User: The target is the bacterial small ribosomal subunit protein bS20, and the binder is a nanobody.

Target sequence: MANHKSAAKRAKQSEARRLRNKSTRSSMNTAVKKVRTAKEAGTDNATDLLNSAKSLIAKAAKKGVIHQNTAARKISRLTKSLG

Starting nanobody: QVQLQESGGGLVQAGGSLRLSCAASGSISSIYSTGWYRQAPGKEREFVAAIFSDGFTLYADSVKGRFTISRDNAKNTVYLQMNSLKPEDTAVYYCAVGLDEYSDYLYWGQGTQVTVSS

Where do they meet?

Model: The site is a mostly helical, lysine-rich surface around target K33, K34 and T37. All structures and outcomes here are computed, and none rests on a binding measurement. Numbering runs sequentially along each chain, without an antibody scheme.

In the binder's CDR2, F52, D54 and F56 gather around target K34, with binder L58 against target T37 and A38. CDR1 touches target K33, CDR3 reaches from target S26 to R36, and framework F47 rests on target T37 and A41.

User: What does Y32N/F56V/Y102W do?

Model: It is predicted to be harmless but no improvement, so the starting design stays. The smaller N32 and V56 still touch target K33 and K34 respectively, though V56 misses target L49. Position 102 moves from target N29 to V32 and K74. The pose shifts, gaining framework contacts with target E40 and losing links to target D44 and S26, which may balance out.

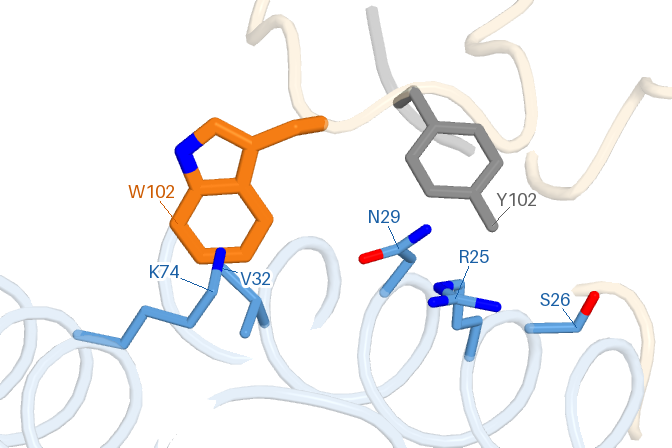
Y102W near target N29, V32 and K74, with the old side chain gray, the new one orange and target residues blue. Each close-up shows one of several predicted models, with close polar atoms joined by dashes; the description keeps to bonds found in a majority of the models.

User: How about Y32V/F52Y/D54T/Y102L?

Model: This design is far inferior by the score and has no reliable pose. D54T removes the charge that pairs with target K34, a plausible cost, but the other changes could matter too.

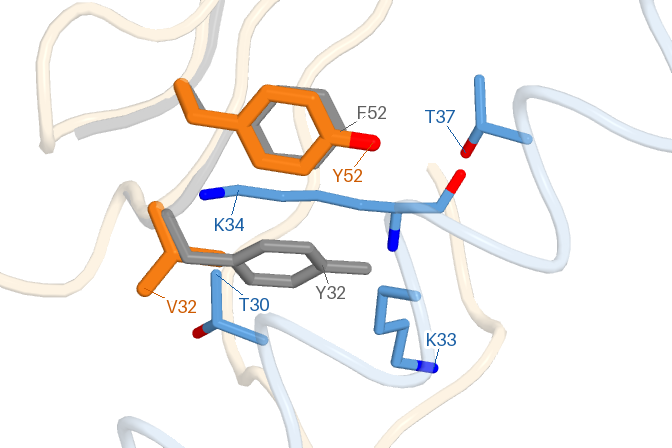
F52Y and Y32V laid onto the earlier pose, beside target T30, K33, K34 and T37.

User: And F52Y/Y102D/S103T?

Model: These changes are predicted to diminish binding sharply. The original residues contact target K34, N29 and K33 respectively, but the variant's placement is too uncertain to reveal what goes missing.

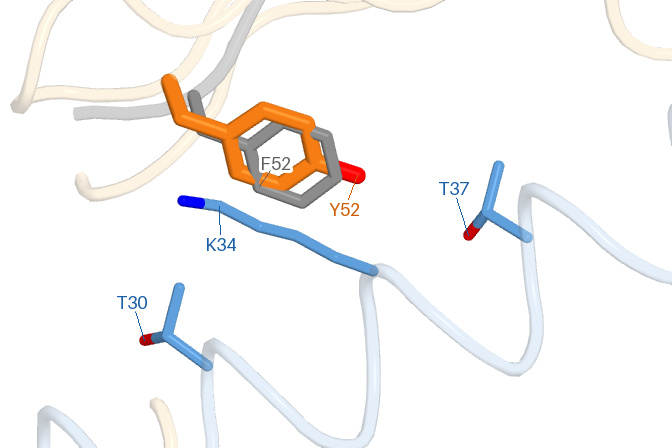
F52Y beside target T30, K34 and T37.

User: What happens with Y32E/Y59K/Y102D/S103T?

Model: It is superior by the score and becomes the best design so far. E32 stays against target K33 and adds a hydrogen bond to target T30. D102 trades packing on target N29 for a salt bridge with target K74, T103 keeps the backbone hydrogen bond to target K33, and K59 remains peripheral.

Acids plausibly suit this basic surface, although Y102D/S103T also appears in the preceding design, so context matters. Binder Y37 and F47 gain contacts with target E40, while binder K64 and E101 let go of target D44 and S26.

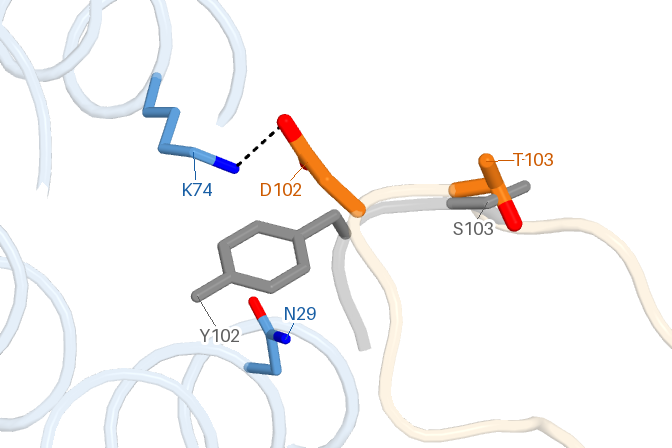
Y102D and S103T near target N29 and K74, with the old binder laid onto the new pose.

User: Building on that design, what does E32W/F52W/L58E do?

Model: It is predicted to be very harmful, and no dependable pose emerges. Tryptophans may crowd the surface around target T30 and K33, while L58E puts a charge where leucine packs against target T37 and A38.

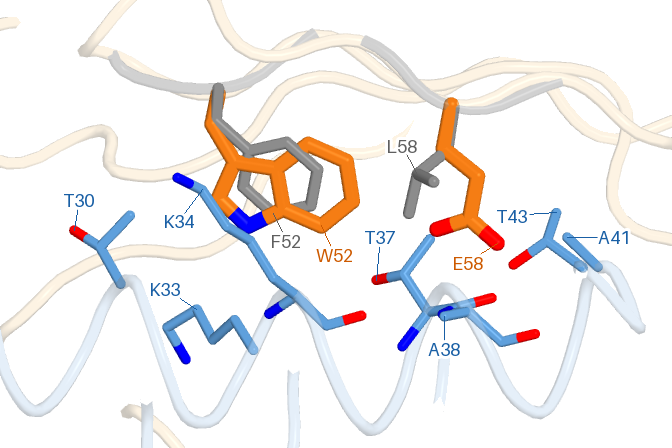
F52W and L58E superimposed on the earlier pose, with target K34, T37 and A38.

User: What about S33L/F52Y/D100S?

Model: By the score, it is far inferior. Binder S33 only grazes target K33, whereas D100 hydrogen-bonds to target S26. Serine might lose that bond, but without a trustworthy pose the cause stays open.

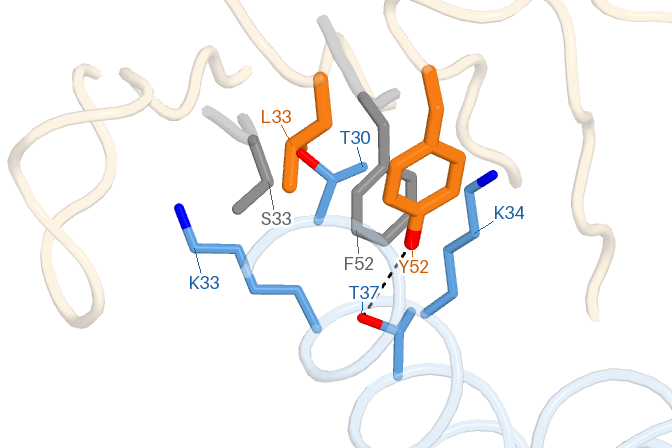
F52Y and S33L near target T30, K33, K34 and T37.

User: How does F52I/F56L/E101K fare?

Model: It is predicted to diminish binding greatly, leaving the placement unresolved. Both aromatic rings against target K34 disappear, and E101K brings a positive charge near target K33. Poorer packing and repulsion are both possible causes.

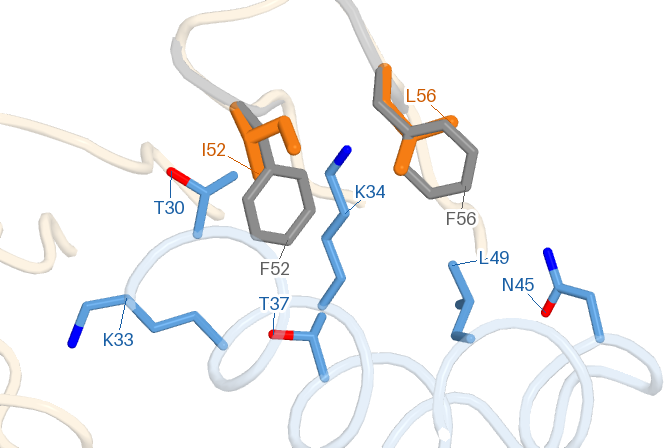
F52I and F56L overlaid on the earlier pose, with target K33, K34 and L49.

User: And D54N/L58F/D102Y?

Model: The combination is predicted to be very harmful. It removes the acids that pair with target K34 and K74 and enlarges the side chain against target T37 and A38. No clear pose shows which matters most.

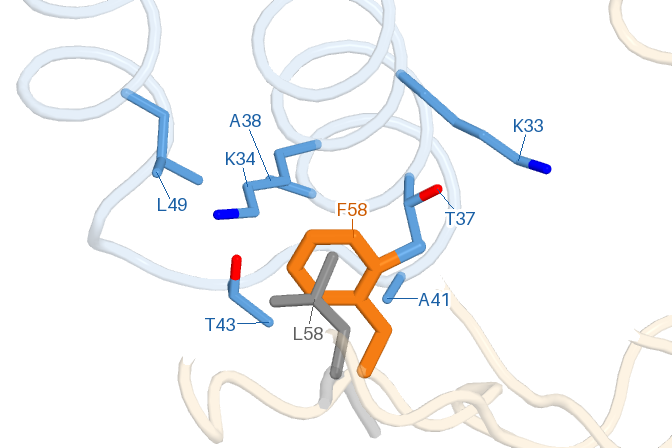
L58F among target T37, A38, A41 and T43.

User: What comes of E32L/F52Q/E101Y?

Model: That design is far inferior by the score, with no settled pose. Leucine cannot make E32's side-chain hydrogen bond to target T30, and glutamine lacks the ring that spans target T30, K33, K34 and T37. Either loss could contribute.

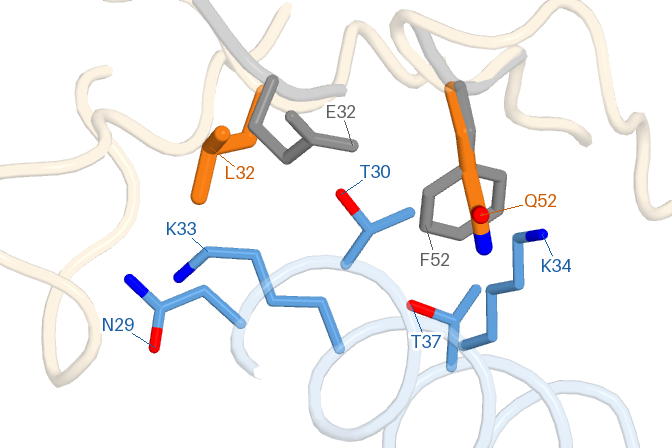
F52Q and E32L placed on the earlier pose, near target T30, K33 and K34.

User: What about S33R/D54T/F56W/D100Y?

Model: These changes are predicted to diminish binding strongly. T54 loses the salt bridge to target K34, Y100 loses the hydrogen bond to target S26, and R33 sets a positive charge beside target K33. W56 still packs against target K34 and L49, and binder E32 gains a salt bridge to target K33, apparently without compensating.

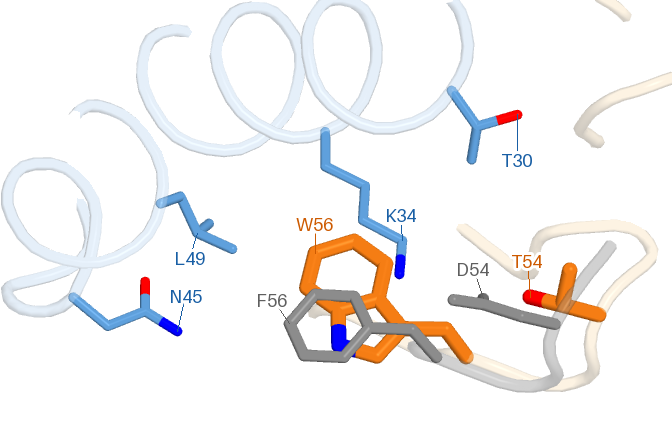
F56W and D54T with target T30, K34, N45 and L49.

User: How does E32D/D54N/L58F/D102Y compare?

Model: It is far inferior by the score to the best design so far and cannot be placed reliably. Shortening the acid beside target T30 fails to rescue D54N/L58F/D102Y, which again removes the charged partners of target K34 and K74.

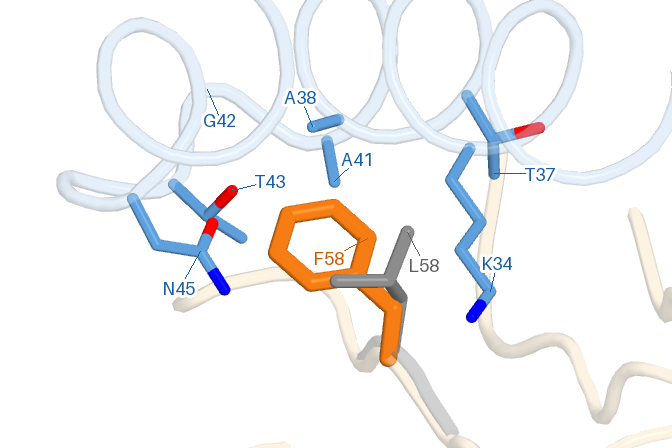
L58F laid onto the earlier pose, near target T37, A38 and A41.

User: And E32T/F52E/D100L/E101W?

Model: This set is predicted to be very harmful, and its pose is uncertain. It replaces the ring at 52 and the acids contacting target T30, S26 and K33. A new acid near the target's lysines seems unable to make up for that.

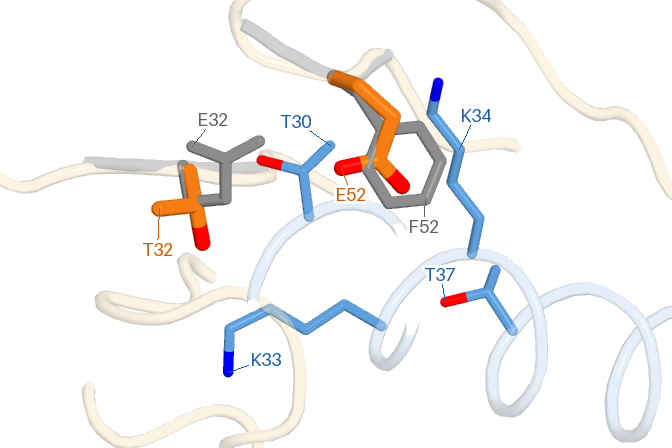
F52E and E32T overlaid on the earlier pose, beside target T30, K33 and K34.

User: What does S33T/F52W/F56Y/T103S do?

Model: It is predicted to diminish binding greatly. W52 loses contact with target T30, while Y56 keeps its packing and T33 remains marginal. Binder positions 101 and 103 lose their backbone hydrogen bonds to target K33, and D100 leaves target S26. Even conservative changes, taken together, appear to loosen CDR3.

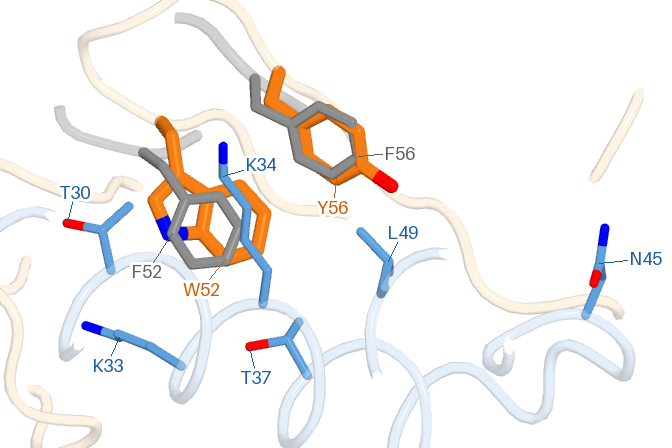
F52W and F56Y with target K33, K34, T37 and L49.

User: How about F52L/K59L/L99R?

Model: By the score it is far inferior, and no convincing pose forms. Leucine offers less packing surface than F52, and arginine at 99, where the backbone bonds to target K33, may repel that lysine. Binder K59 has little contact to lose.

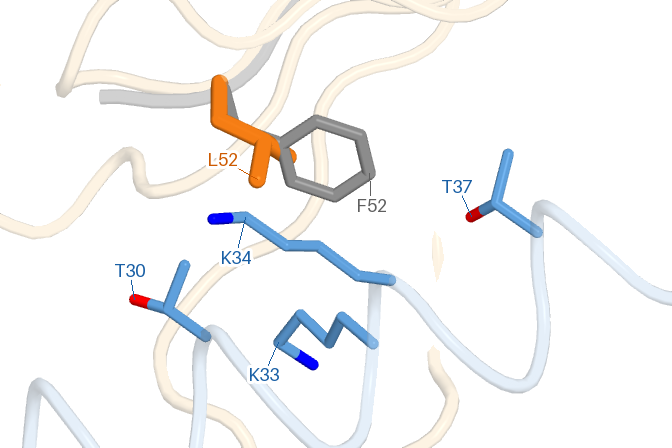
F52L superimposed on the earlier pose, with target T30, K33, K34 and T37.

User: What happens with F56Y/L58S/D100L/T103E?

Model: It is predicted to be harmful, though less severely. S58 only brushes the target where leucine packs against T37 and A38, and Y56 exchanges target L49 for a hydrogen bond to target N45. L100 gives up the hydrogen bond to target S26 but makes a backbone one to target N29. E103 takes over binder D102's salt bridge with target K74. Lost hydrophobic packing may outweigh the new polar contacts.

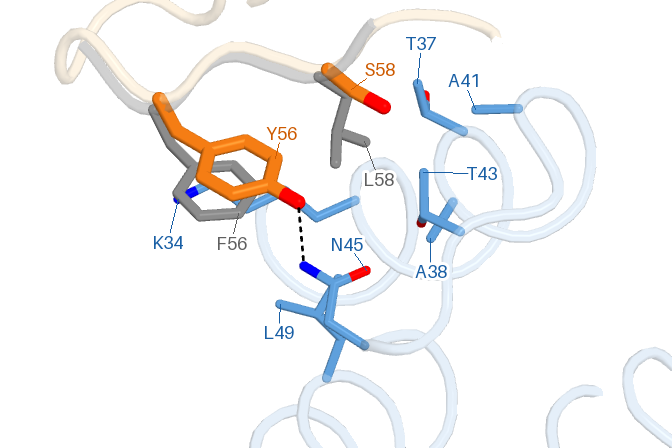
L58S and F56Y near target T37, A38, N45 and L49.

User: And F52Y/E101D/Y105W?

Model: This is predicted to boost binding and becomes the best design so far. D101 keeps the backbone hydrogen bond to target K33 and adds a salt bridge to it, so the shorter acid may be better positioned. Y52 packs on target T30 and K34, a narrower patch than before, and W105 just grazes target T37.

Binder L58 gains target T43, and D102 swaps its salt bridge with target K74 for a backbone hydrogen bond to target R36. Binder D61 approaches target D44, a possible repulsion. No single change can take the credit.

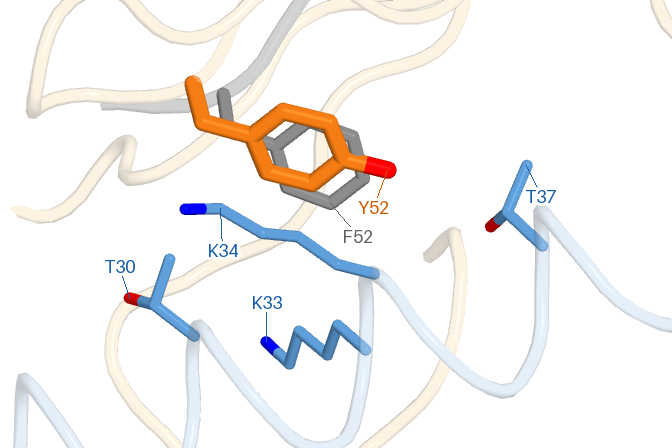
F52Y with target T30, K33, K34 and T37.

User: From that design, what does Y52W/D54E/F56E/D101Y do?

Model: The result is far inferior by the score. E54 and E56 both form salt bridges with target K34, but Y101 loses its links to target K33, as does the backbone of binder L99. W52 also leaves target T30. Extra pairing with K34, and new contacts from binder T103, apparently cannot offset these losses.

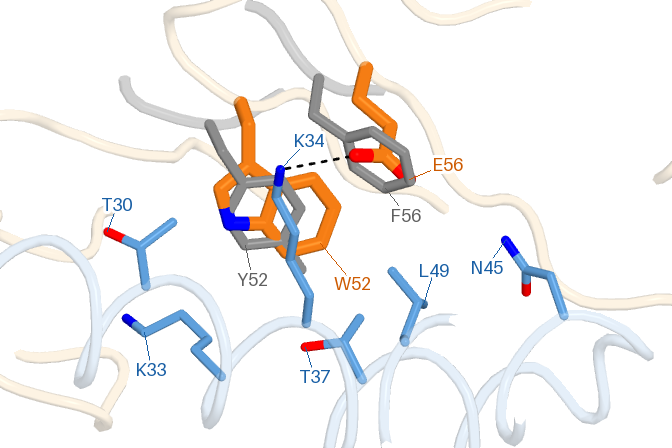
Y52W and F56E beside target T30, K33, K34 and L49.

User: What about Y52L/L58K/L99Y/D102V?

Model: It is predicted to be very harmful, with no credible pose. Removing the ring against target T30 and K34, or placing lysine against target T37 and A38, could be responsible, as could the CDR3 changes.

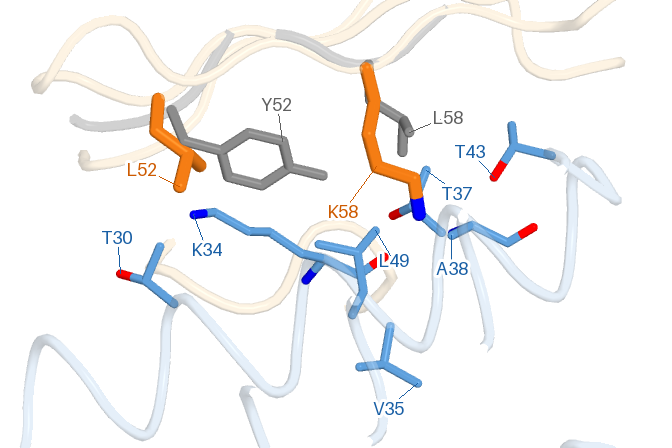
L58K and Y52L laid onto the earlier pose, near target K34, T37 and A38.

User: Which design is best overall?

Model: The one carrying Y32E/F52Y/Y59K/E101D/Y102D/S103T/Y105W. It is far superior to the start by the score, and its interface is predicted with moderate confidence.

Final nanobody: QVQLQESGGGLVQAGGSLRLSCAASGSISSIESTGWYRQAPGKEREFVAAIYSDGFTLKADSVKGRFTISRDNAKNTVYLQMNSLKPEDTAVYYCAVGLDDDTDWLYWGQGTQVTVSS

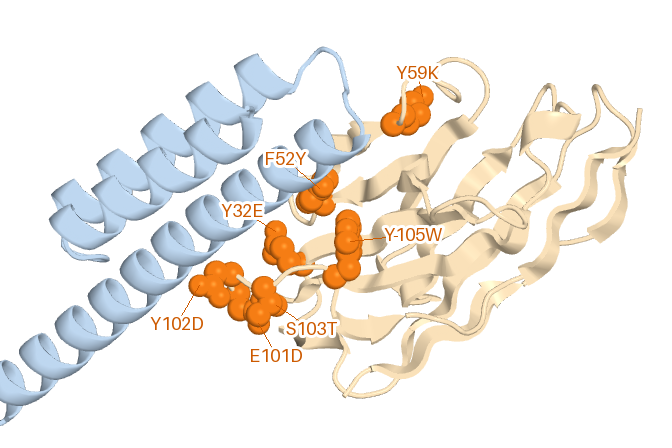
The whole final complex, with the target pale blue, the binder pale orange and side chains that differ from the start as orange spheres.

User: What does this target want from a binder?

Model: The predictions favor acids facing its lysines and hydroxyl groups: binder D54 with target K34, D101 with target K33, E32 with target T30 and D100 with target S26. They also favor a CDR3 whose backbone holds target K33 through positions 99, 101 and 103, and target R36 through 102.

For packing, they favor phenylalanine or tyrosine at binder 52, F56 against target K34 and L49, and L58 against target T37 and A38, although valine at 56 is tolerated in one combination. Framework Y37 and F47 extend the interface to target E40 and A41.

They disfavor designs that put tryptophan or a nonaromatic residue at binder 52, replace D54, L58 or D100, or bring positive charge near target K33. Every design combines several changes, so these preferences are inferences. F52Y, found in both the best design and much inferior ones, shows how much the accompanying changes matter.